Self-Test: Binder Substitutions Against a Decarboxylase

The target is 2-oxo-4-hydroxy-4-carboxy-5-ureidoimidazoline decarboxylase from Lentibacillus; the sequence shown may be one domain of it.

Target sequence: MIALSPKLQDLNKLDKNDFVKETGFVFEDSPWIAEIAWSSRPFSSITELHQTMVNIVEGADRNKKLALVRAHPDLAAKVNMTPESVKEQSEAGLDQLSPQERQEFLAFNQAYTHKFEFPFIVAVKENTKDDIKTAMRERIANDRETELKTALQEIYKIARYRLEAISI
Starting binder sequence: SKKTERKFKKFAKKVKKFVKKNLSQDSYIFISSLLEILFALMLRKKPEDQQDALDEAKELIKDQVQQLLANQ

Computed backbone of the complex, before any changes:
């Protein structure tokens, strides 16, 4: 018999409201995902919980998917902050942008948001500044449906990291 | 098409001149970068769709310039 982590055991015992309070934040402003996921308890692993949540999003209608993507923080919003604020946040090397690079990134974000009508989302944990620039150039060329799927994949990565952080 | 490319370049030249004269160096870099991105996106469109892309790009640039002026 393999024992579950103590945190996962606790999550499996929660009622719906408490489960949503503990896990709902992993998808921005989208508690409905955790609400539905609760019905699939008990979970044998964080991987299973994550996959359950991903499947729920994948099965949702397009408007729910768009609302989810539009609710997530725009990486470029952090670049709009004052230079002091950017220096306090070193996510994905954004505190290392030259003044010219900062304006180029903001121009890209404007063009991207104009074209797709949702923010540019990238899971920053394993990306350098150059990785992000490469992704920007490639992804702005996508059609809207392909880019929605790509943005959702990034959101699923972010959600996985957030779920793993809960179980520490 | 060469016609839409010429139109875009004429528009971009006028806009960059105006921004260089009336707005900050940061605004100039932002607008210049945005123009380059929009030009590349227009060129990826089929020739018959490029005029609509040009018109859309002009409206976005004009809106961005107005926002920059308002924030001065």
């Amino acid at each position: 018999m393999i024992a579950l982590s103590p945190k996962l055991q606790d999550l499996n015992k929660l009622d719906k409201n408490d489960f949503v309070k503990e896990t709902g934040f992993v998808f921005e402003d989208s508690p409905w995902i955790a609400e539905i996921a609760w019905s699939s308890r008990p979970f044998s692993s964080i991987t299973e919980l994550h996959q359950t949540m991903v499947n729920i999003v994948e099965g949702a209608d397009r408007n729910k998917k768009l609302a989810l993507v539009r609710a997530h923080p725009d990486l470029a919003a952090k670049v709009n902050m004052t230079p002091e604020s950017v220096k306090e946040q070193s996510e994905a090397g954004l505190d290392q942008l030259s003044p010219q690079e900062r304006q180029e990134f903001l121009a890209f974000n404007q063009a991207y948001t104009h074209k797709f009508e949702f923010p540019f989302i990238v899971a920053v944990k394993e990306n350098t500044k150059d990785d992000i620039k490469t992704a920007m150039r490639e992804r702005i060329a996508n059609d809207r449906e392909t880019e929605l799927k790509t943005a959702l994949q990034e959101i699923y990565k972010i959600a996985r990291y957030r779920l793993e952080a809960i179980s520490i | 098409s060469k016609k839409t490319e010429r139109k875009f370049k004429k528009f971009a030249k006028k806009v960059k001149k105006f921004v260089k004269k009336n707005l900050s160096q940061d605004s100039y870099i932002f607008i210049s970068s945005l123009l380059e991105i929009l030009f590349a996106l227009m060129l990826r469109k089929k020739p018959e769709d490029q005029q609509d892309a040009l018109d859309e790009a002009k409206e976005l640039i004009k809106d961005q310039v107005q926002q920059l002026l308002a924030n001065q």

Both the structures and the effects on binding described here are computed from models, and none has been tested by experiment.

1. Q: Predict the outcome of I37T, in helix 2 of the binder, on complex formation with the target. The current lead is the starting design.
A: Complex formation is predicted to be disfavoured, so the starting design remains the current lead. I37 lies against F108 and A111 of the target, a nonpolar patch. The model cannot place T37 there with confidence. A likely reason is that threonine is smaller than isoleucine and carries a polar hydroxyl, so it offers less greasy surface to this patch.

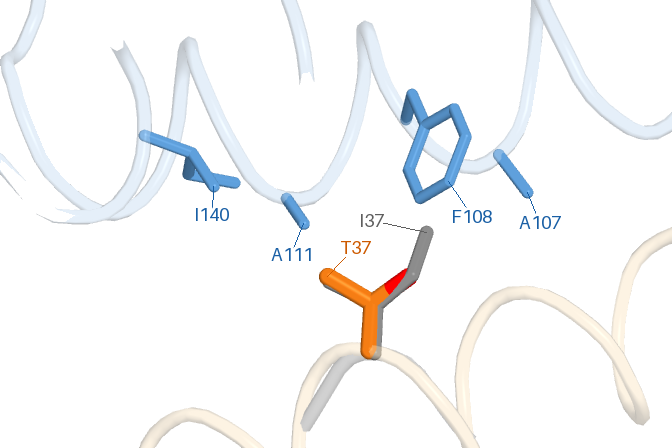
Close-up of I37T, with the old side chain in gray, the new one in orange, and the target's A107, F108, A111 and I140 in blue. Here and below, any dashes link polar atoms that lie close in one sampled model; the text follows the consensus of the predictions, so the two can differ.

2. Q: Tell me whether the three substitutions F30Q, L41A and E56A, made together, leave the binder binding the target better or worse than the current lead.
A: Worse, and by a large margin, according to the prediction; the lead is unchanged. In helix 2, F30 touches the target's Q103, L106, A107 and Q110, while L41 touches I140. In helix 3, E56 hydrogen-bonds to the target's H114. None of the three replacements has a dependable position in the model. The step strips away an aromatic ring, a bulky nonpolar chain and a charged group at once, so it cannot show which loss matters most.

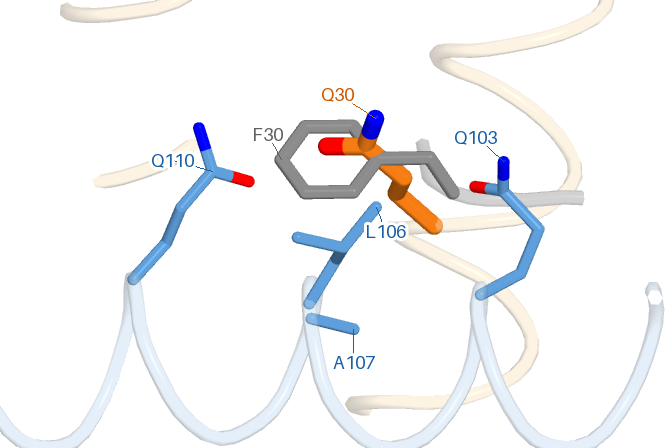
Close-up of F30Q, with the target's Q103, L106, A107 and Q110.

3. Q: Does K62E, in helix 3 of the binder, favour binding or disfavour it?
A: It favours it, with a large predicted gain, and the variant becomes the current lead. Neither K62 nor E62 has a steady contact with the target, so the contacts do not explain the gain. The substitution does reverse a charge, from positive to negative, and an effect acting at longer range or within the binder is possible, but the model does not settle it.

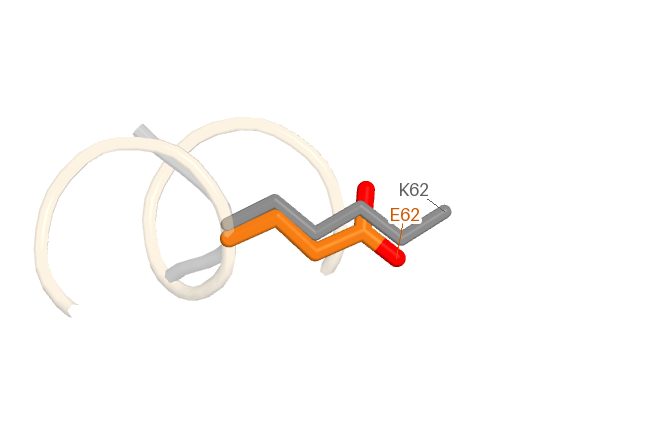
Close-up of K62E, where no target residue is close enough to be drawn.

4. Q: With respect to the target, does the I37L variant of the binder bind more tightly than the current lead, which now carries E62?
A: No; binding is predicted to be weaker, and the lead with I37 is kept. In this lead, I37 reaches the target's A107, F108 and A111. L37 keeps F108 and A111 but loses A107, and E56 of the binder also loses its contact with the target's H114. Leucine is as nonpolar as isoleucine and the same size, so the difference probably lies in how the side chain branches.

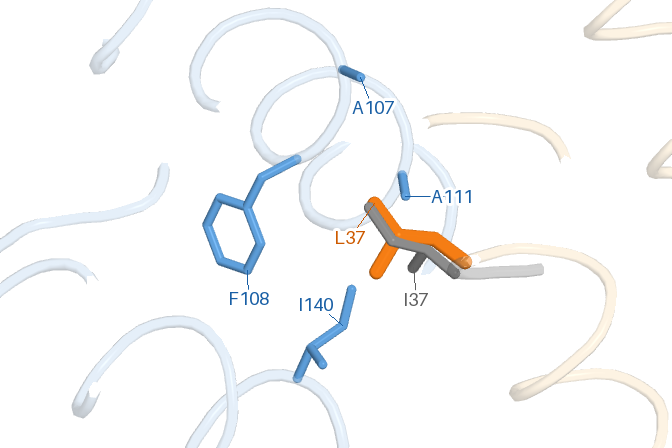
Close-up of I37L, with the target's A107, F108, A111 and I140.

5. Q: If F30S went into helix 2 of the binder, would the complex with the target be more or less stable?
A: Less stable, with a large predicted loss, and the lead does not change. F30 covers the target's Q103, L106, A107 and Q110, whereas S30 has no reliable placement in the model. This substitution stands alone, so the loss can be assigned to position 30. Serine is small and polar, and it probably cannot fill the space that the aromatic ring leaves.

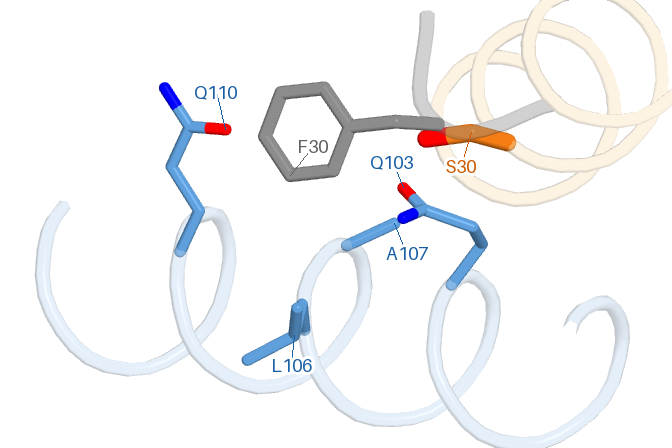
Close-up of F30S, with the target's Q103, L106, A107 and Q110.

6. Q: Tighter or looser binding after F30L, at the same position?
A: Looser, again by a wide predicted margin, so F30 stays in the lead. L30 still meets the target's Q103 but gives up L106, A107 and Q110, and the binder's L34 loses its own contact with Q110. Leucine is nonpolar, so greasiness alone does not seem to be enough here. The breadth of an aromatic ring is the likelier requirement.

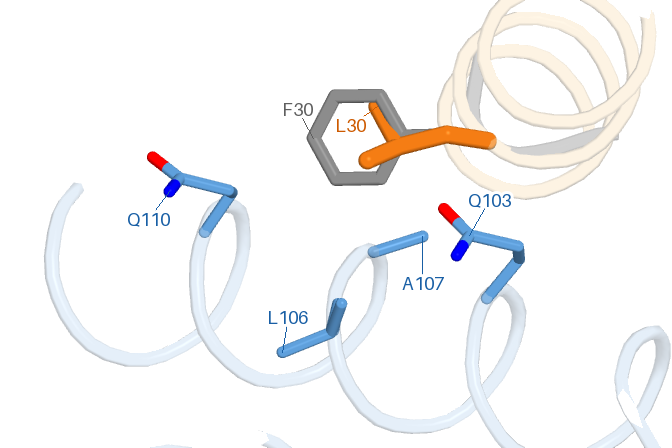
Close-up of F30L, with the target's Q103, L106, A107 and Q110.

7. Q: Predict the outcome of F30R and I37K, made together in helix 2, on complex formation with the target.
A: Complex formation is predicted to be strongly disfavoured, and the lead is retained. F30 and I37 together cover the target's Q103, L106, A107, F108, Q110 and A111, and neither R30 nor K37 can be placed with confidence. Both newcomers are long and positively charged, which probably suits a largely nonpolar surface badly. The step does not separate their shares of the loss.

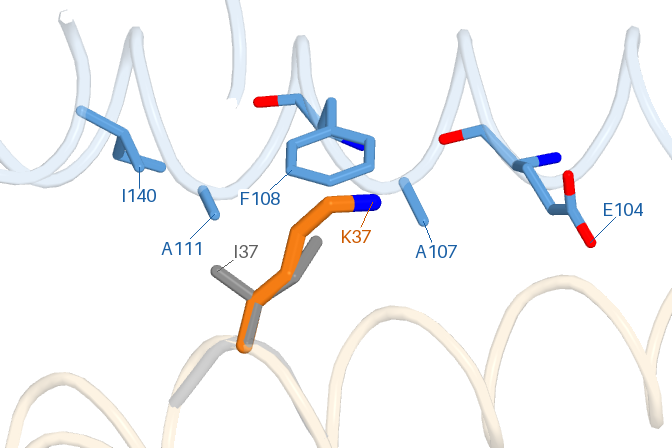
Close-up of I37K, laid onto the earlier design's pose, with the target's E104, A107, F108, A111 and I140.

8. Q: Tell me whether the pair F30Q and R44M, both in helix 2, leaves the binder binding the target better or worse than the current lead.
A: Much worse, by the model's estimate, and the lead stands. F30 loses its contacts with the target's Q103, L106, A107 and Q110, and R44 loses its contact with A141; the model is unsure where either new side chain goes. Glutamine lacks an aromatic ring, which fits the losses seen with serine and leucine at position 30. What R44M contributes cannot be told from this pair.

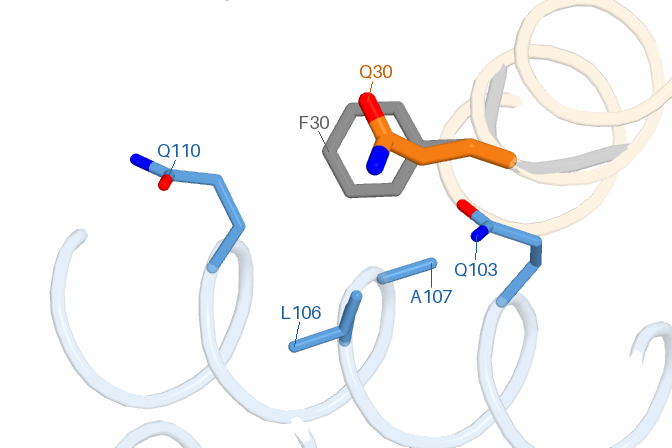
Close-up of F30Q, laid onto the earlier design's pose, with the target's Q103, L106, A107 and Q110.

9. Q: Does L41Y, near the end of helix 2, favour binding or disfavour it?
A: It disfavours it, and the predicted drop is large; L41 remains in the lead. L41 rests against the target's I140, while Y41 contacts K115 instead. Contacts elsewhere go too: the binder's L34 loses Q110 and its I37 loses A111. Tyrosine is bulkier than leucine and carries a polar hydroxyl, so it probably does not fit beside I140 as leucine does.

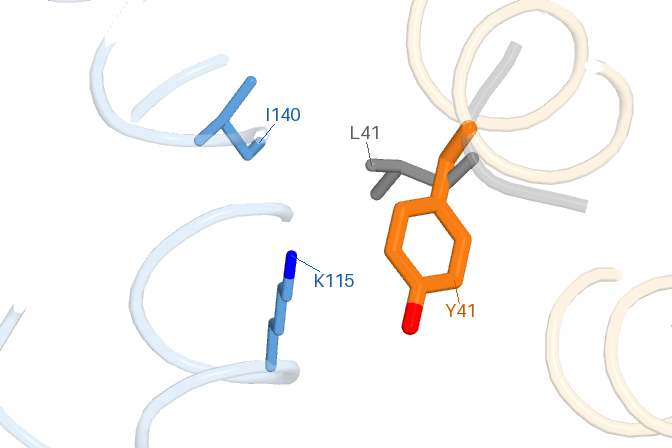
Close-up of L41Y, with the target's K115 and I140.

10. Q: With respect to the target, does the D26E variant of the binder, changed at the start of helix 2, bind more tightly than the current lead?
A: No, binding is predicted to be essentially unchanged, and the lead keeps D26. Both D26 and E26 contact the target's Q103. Glutamate has the same charge as aspartate and is only slightly longer, so a small effect is unsurprising.

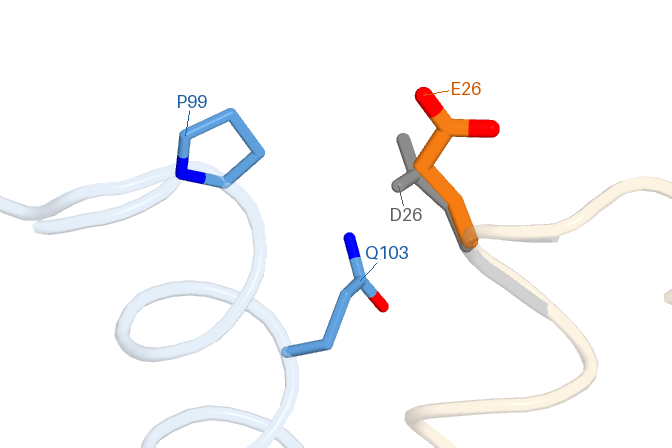
Close-up of D26E, with the target's P99 and Q103.

11. Q: If L34E went into helix 2 of the binder, would the complex with the target be more or less stable?
A: Far less stable, the prediction says, so the lead is not replaced. L34 sits against the target's A107, Q110 and A111. E34 has no trustworthy position in the model. The likely cause is a negative charge put where a nonpolar side chain had been lying against two alanines.

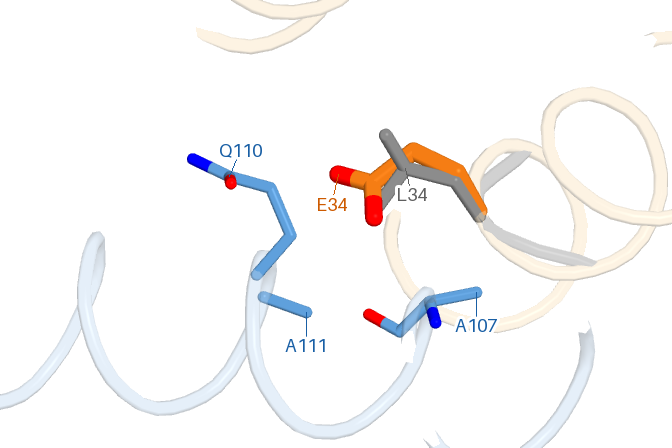
Close-up of L34E, laid onto the earlier design's pose, with the target's A107, Q110 and A111.

12. Q: Tighter or looser binding after F30Y in helix 2 together with L54F and D55E in helix 3?
A: Tighter, by prediction, and this triple variant becomes the current lead. Y30 keeps the target's Q103, L106 and A107 but loses Q110. Positions 54 and 55 have no steady target contact before or after. The contacts therefore do not explain the gain, and no single substitution can claim it. The step does suggest that tyrosine is tolerated at position 30, in keeping with a need for an aromatic ring.

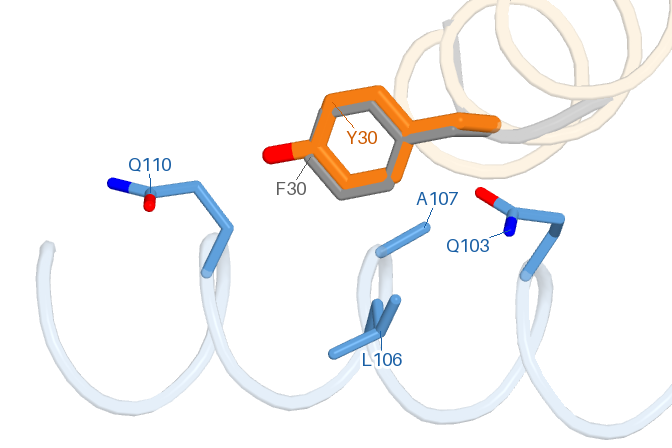
Close-up of F30Y, with the target's Q103, L106, A107 and Q110.

13. Q: Predict the outcome of L34I, R44Y and Q64H, made together, on complex formation with the target.
A: Complex formation is predicted to be disfavoured by a large margin, and the lead holds. In helix 2, L34 touches the target's A107 and A111, and R44 touches A141; in helix 3, Q64 touches Q110. After the step, none of the three new side chains is placed with confidence. Three contact positions change at once, so the blame cannot be divided.

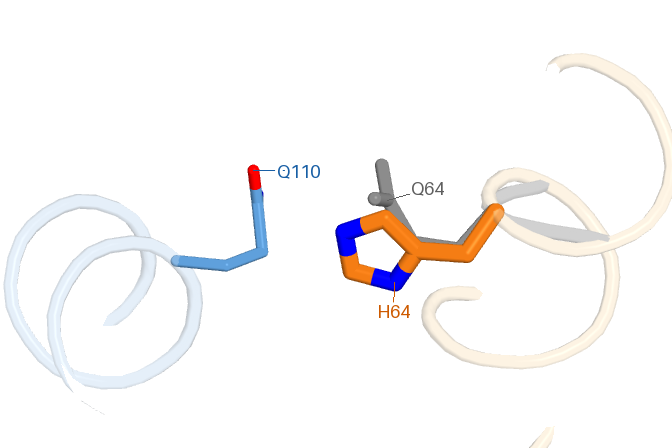
Close-up of Q64H, laid onto the earlier design's pose, with the target's Q110.

14. Q: Tell me whether L34F, taken alone, leaves the binder binding the target better or worse than the current lead.
A: Worse, according to the model, so L34 stays. F34 holds the target's A111 and gains Q110, but it loses A107. Phenylalanine is nonpolar like leucine but bulkier, and that extra size is probably a poor fit against the small alanines.

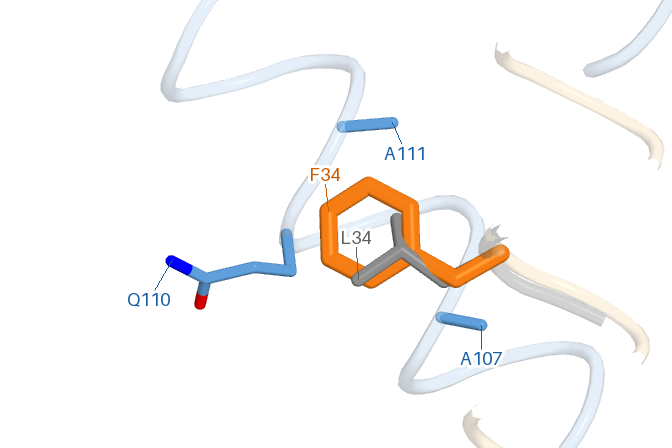
Close-up of L34F, with the target's A107, Q110 and A111.

15. Q: Does D26Q favour binding or disfavour it?
A: Neither, it seems: the predicted change is negligible, and the lead still carries D26. Q26 keeps the contact with the target's Q103. Glutamine has no charge, so a negative charge at this position does not appear to be essential.

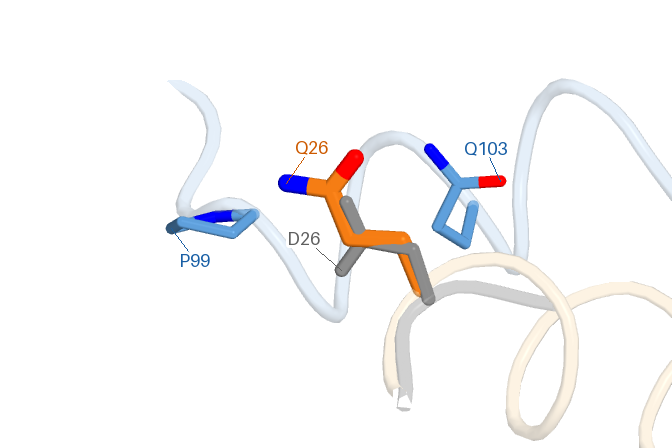
Close-up of D26Q, with the target's P99 and Q103.

16. Q: With respect to the target, does the variant with F18Y in helix 1 and Q66E in helix 3 bind more tightly than the current lead?
A: Yes, it is predicted to bind more tightly, and it takes over as the current lead. Neither position has a steady target contact before or after, and the binder's I37 even loses its contact with A107. The contacts leave the gain unexplained, and the two substitutions were not tried apart.

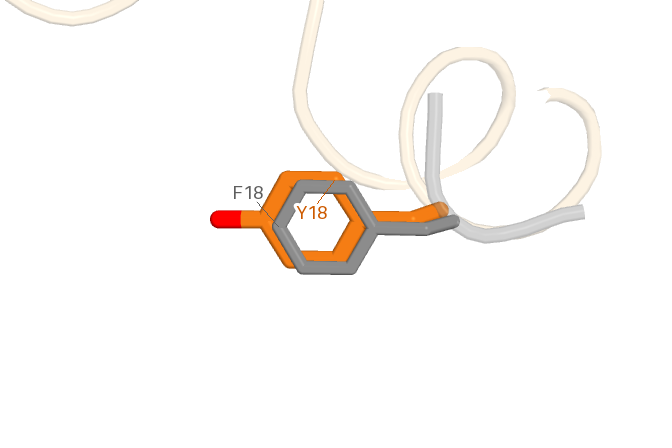
Close-up of F18Y, where no target residue is close enough to be drawn.

17. Q: If L34M, I37F and E56Y went into the binder together, would the complex with the target be more or less stable?
A: Much less stable, as predicted, and the lead is kept. Yet the contacts look rich. M34 keeps the target's A107 and Q110 but loses A111; F37 keeps F108 and A111 and adds I140; Y56 stays on H114 and gains a hydrogen bond to it. Elsewhere, R44 gains a hydrogen bond to the backbone of the target's R137, and L60 gains A111. These contacts do not account for the loss, a reminder that more contacts need not mean tighter predicted binding.

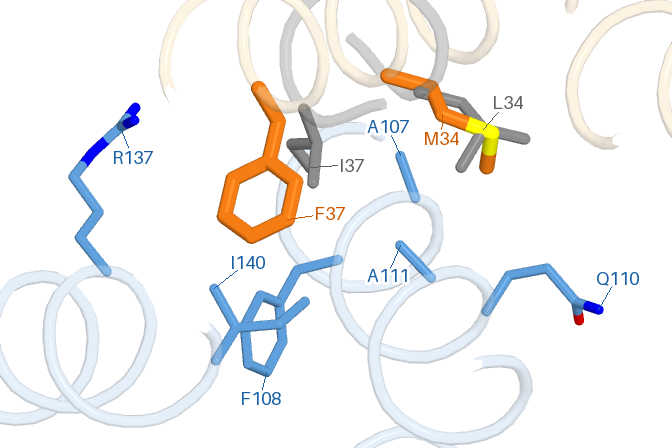
Close-up of I37F and L34M, with the target's A107, F108, Q110, A111, R137 and I140.

The best design overall is the lead from step 16, which carries F18Y, F30Y, L54F, D55E, K62E and Q66E. It is predicted to bind far better than the starting design.

Final binder sequence: SKKTERKFKKFAKKVKKYVKKNLSQDSYIYISSLLEILFALMLRKKPEDQQDAFEEAKELIEDQVEQLLANQ

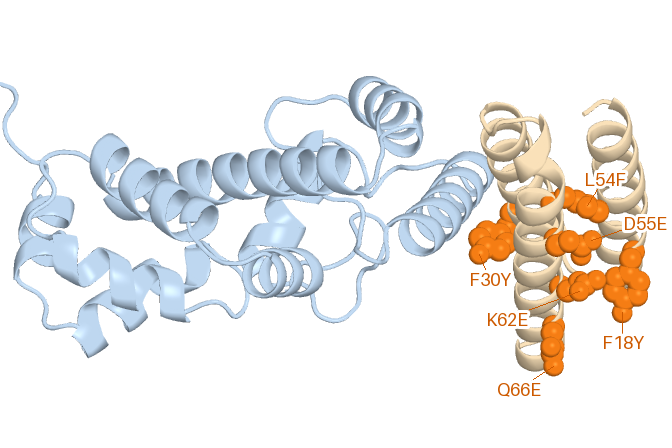
The whole final complex, with the target in pale blue, the binder in pale orange, and the side chains that differ from the start as orange spheres.

What does this target want from a binder?

The predictions favor a binder whose helix 2 lays a mostly nonpolar face on the target. Position 30 calls for an aromatic ring against Q103, L106 and A107: serine and leucine each fail alone, and glutamine and arginine appear only in failing combinations. Position 37 favors isoleucine beside F108 and A111, since threonine and leucine are both worse alone. Position 34 favors leucine against A107 and A111; glutamate is much worse, and phenylalanine is worse too. Position 41 favors leucine on I140, and tyrosine there is costly.

Position 26 is forgiving, as aspartate, glutamate and glutamine score alike beside Q103. R44, E56 and Q64 touch A141, H114 and Q110, but they changed only in company, so keeping them is the cautious choice rather than a proven need. I29, S33 and L60 also make contacts and were never varied.

Away from the contacts, glutamate in place of lysine at position 62 is strongly favored, though the reason is unclear. The other gains came from grouped substitutions and cannot be assigned to one residue. What the predictions advise against is putting charged or small polar side chains into the nonpolar face of helix 2, or swapping one nonpolar residue for another there as if shape did not matter.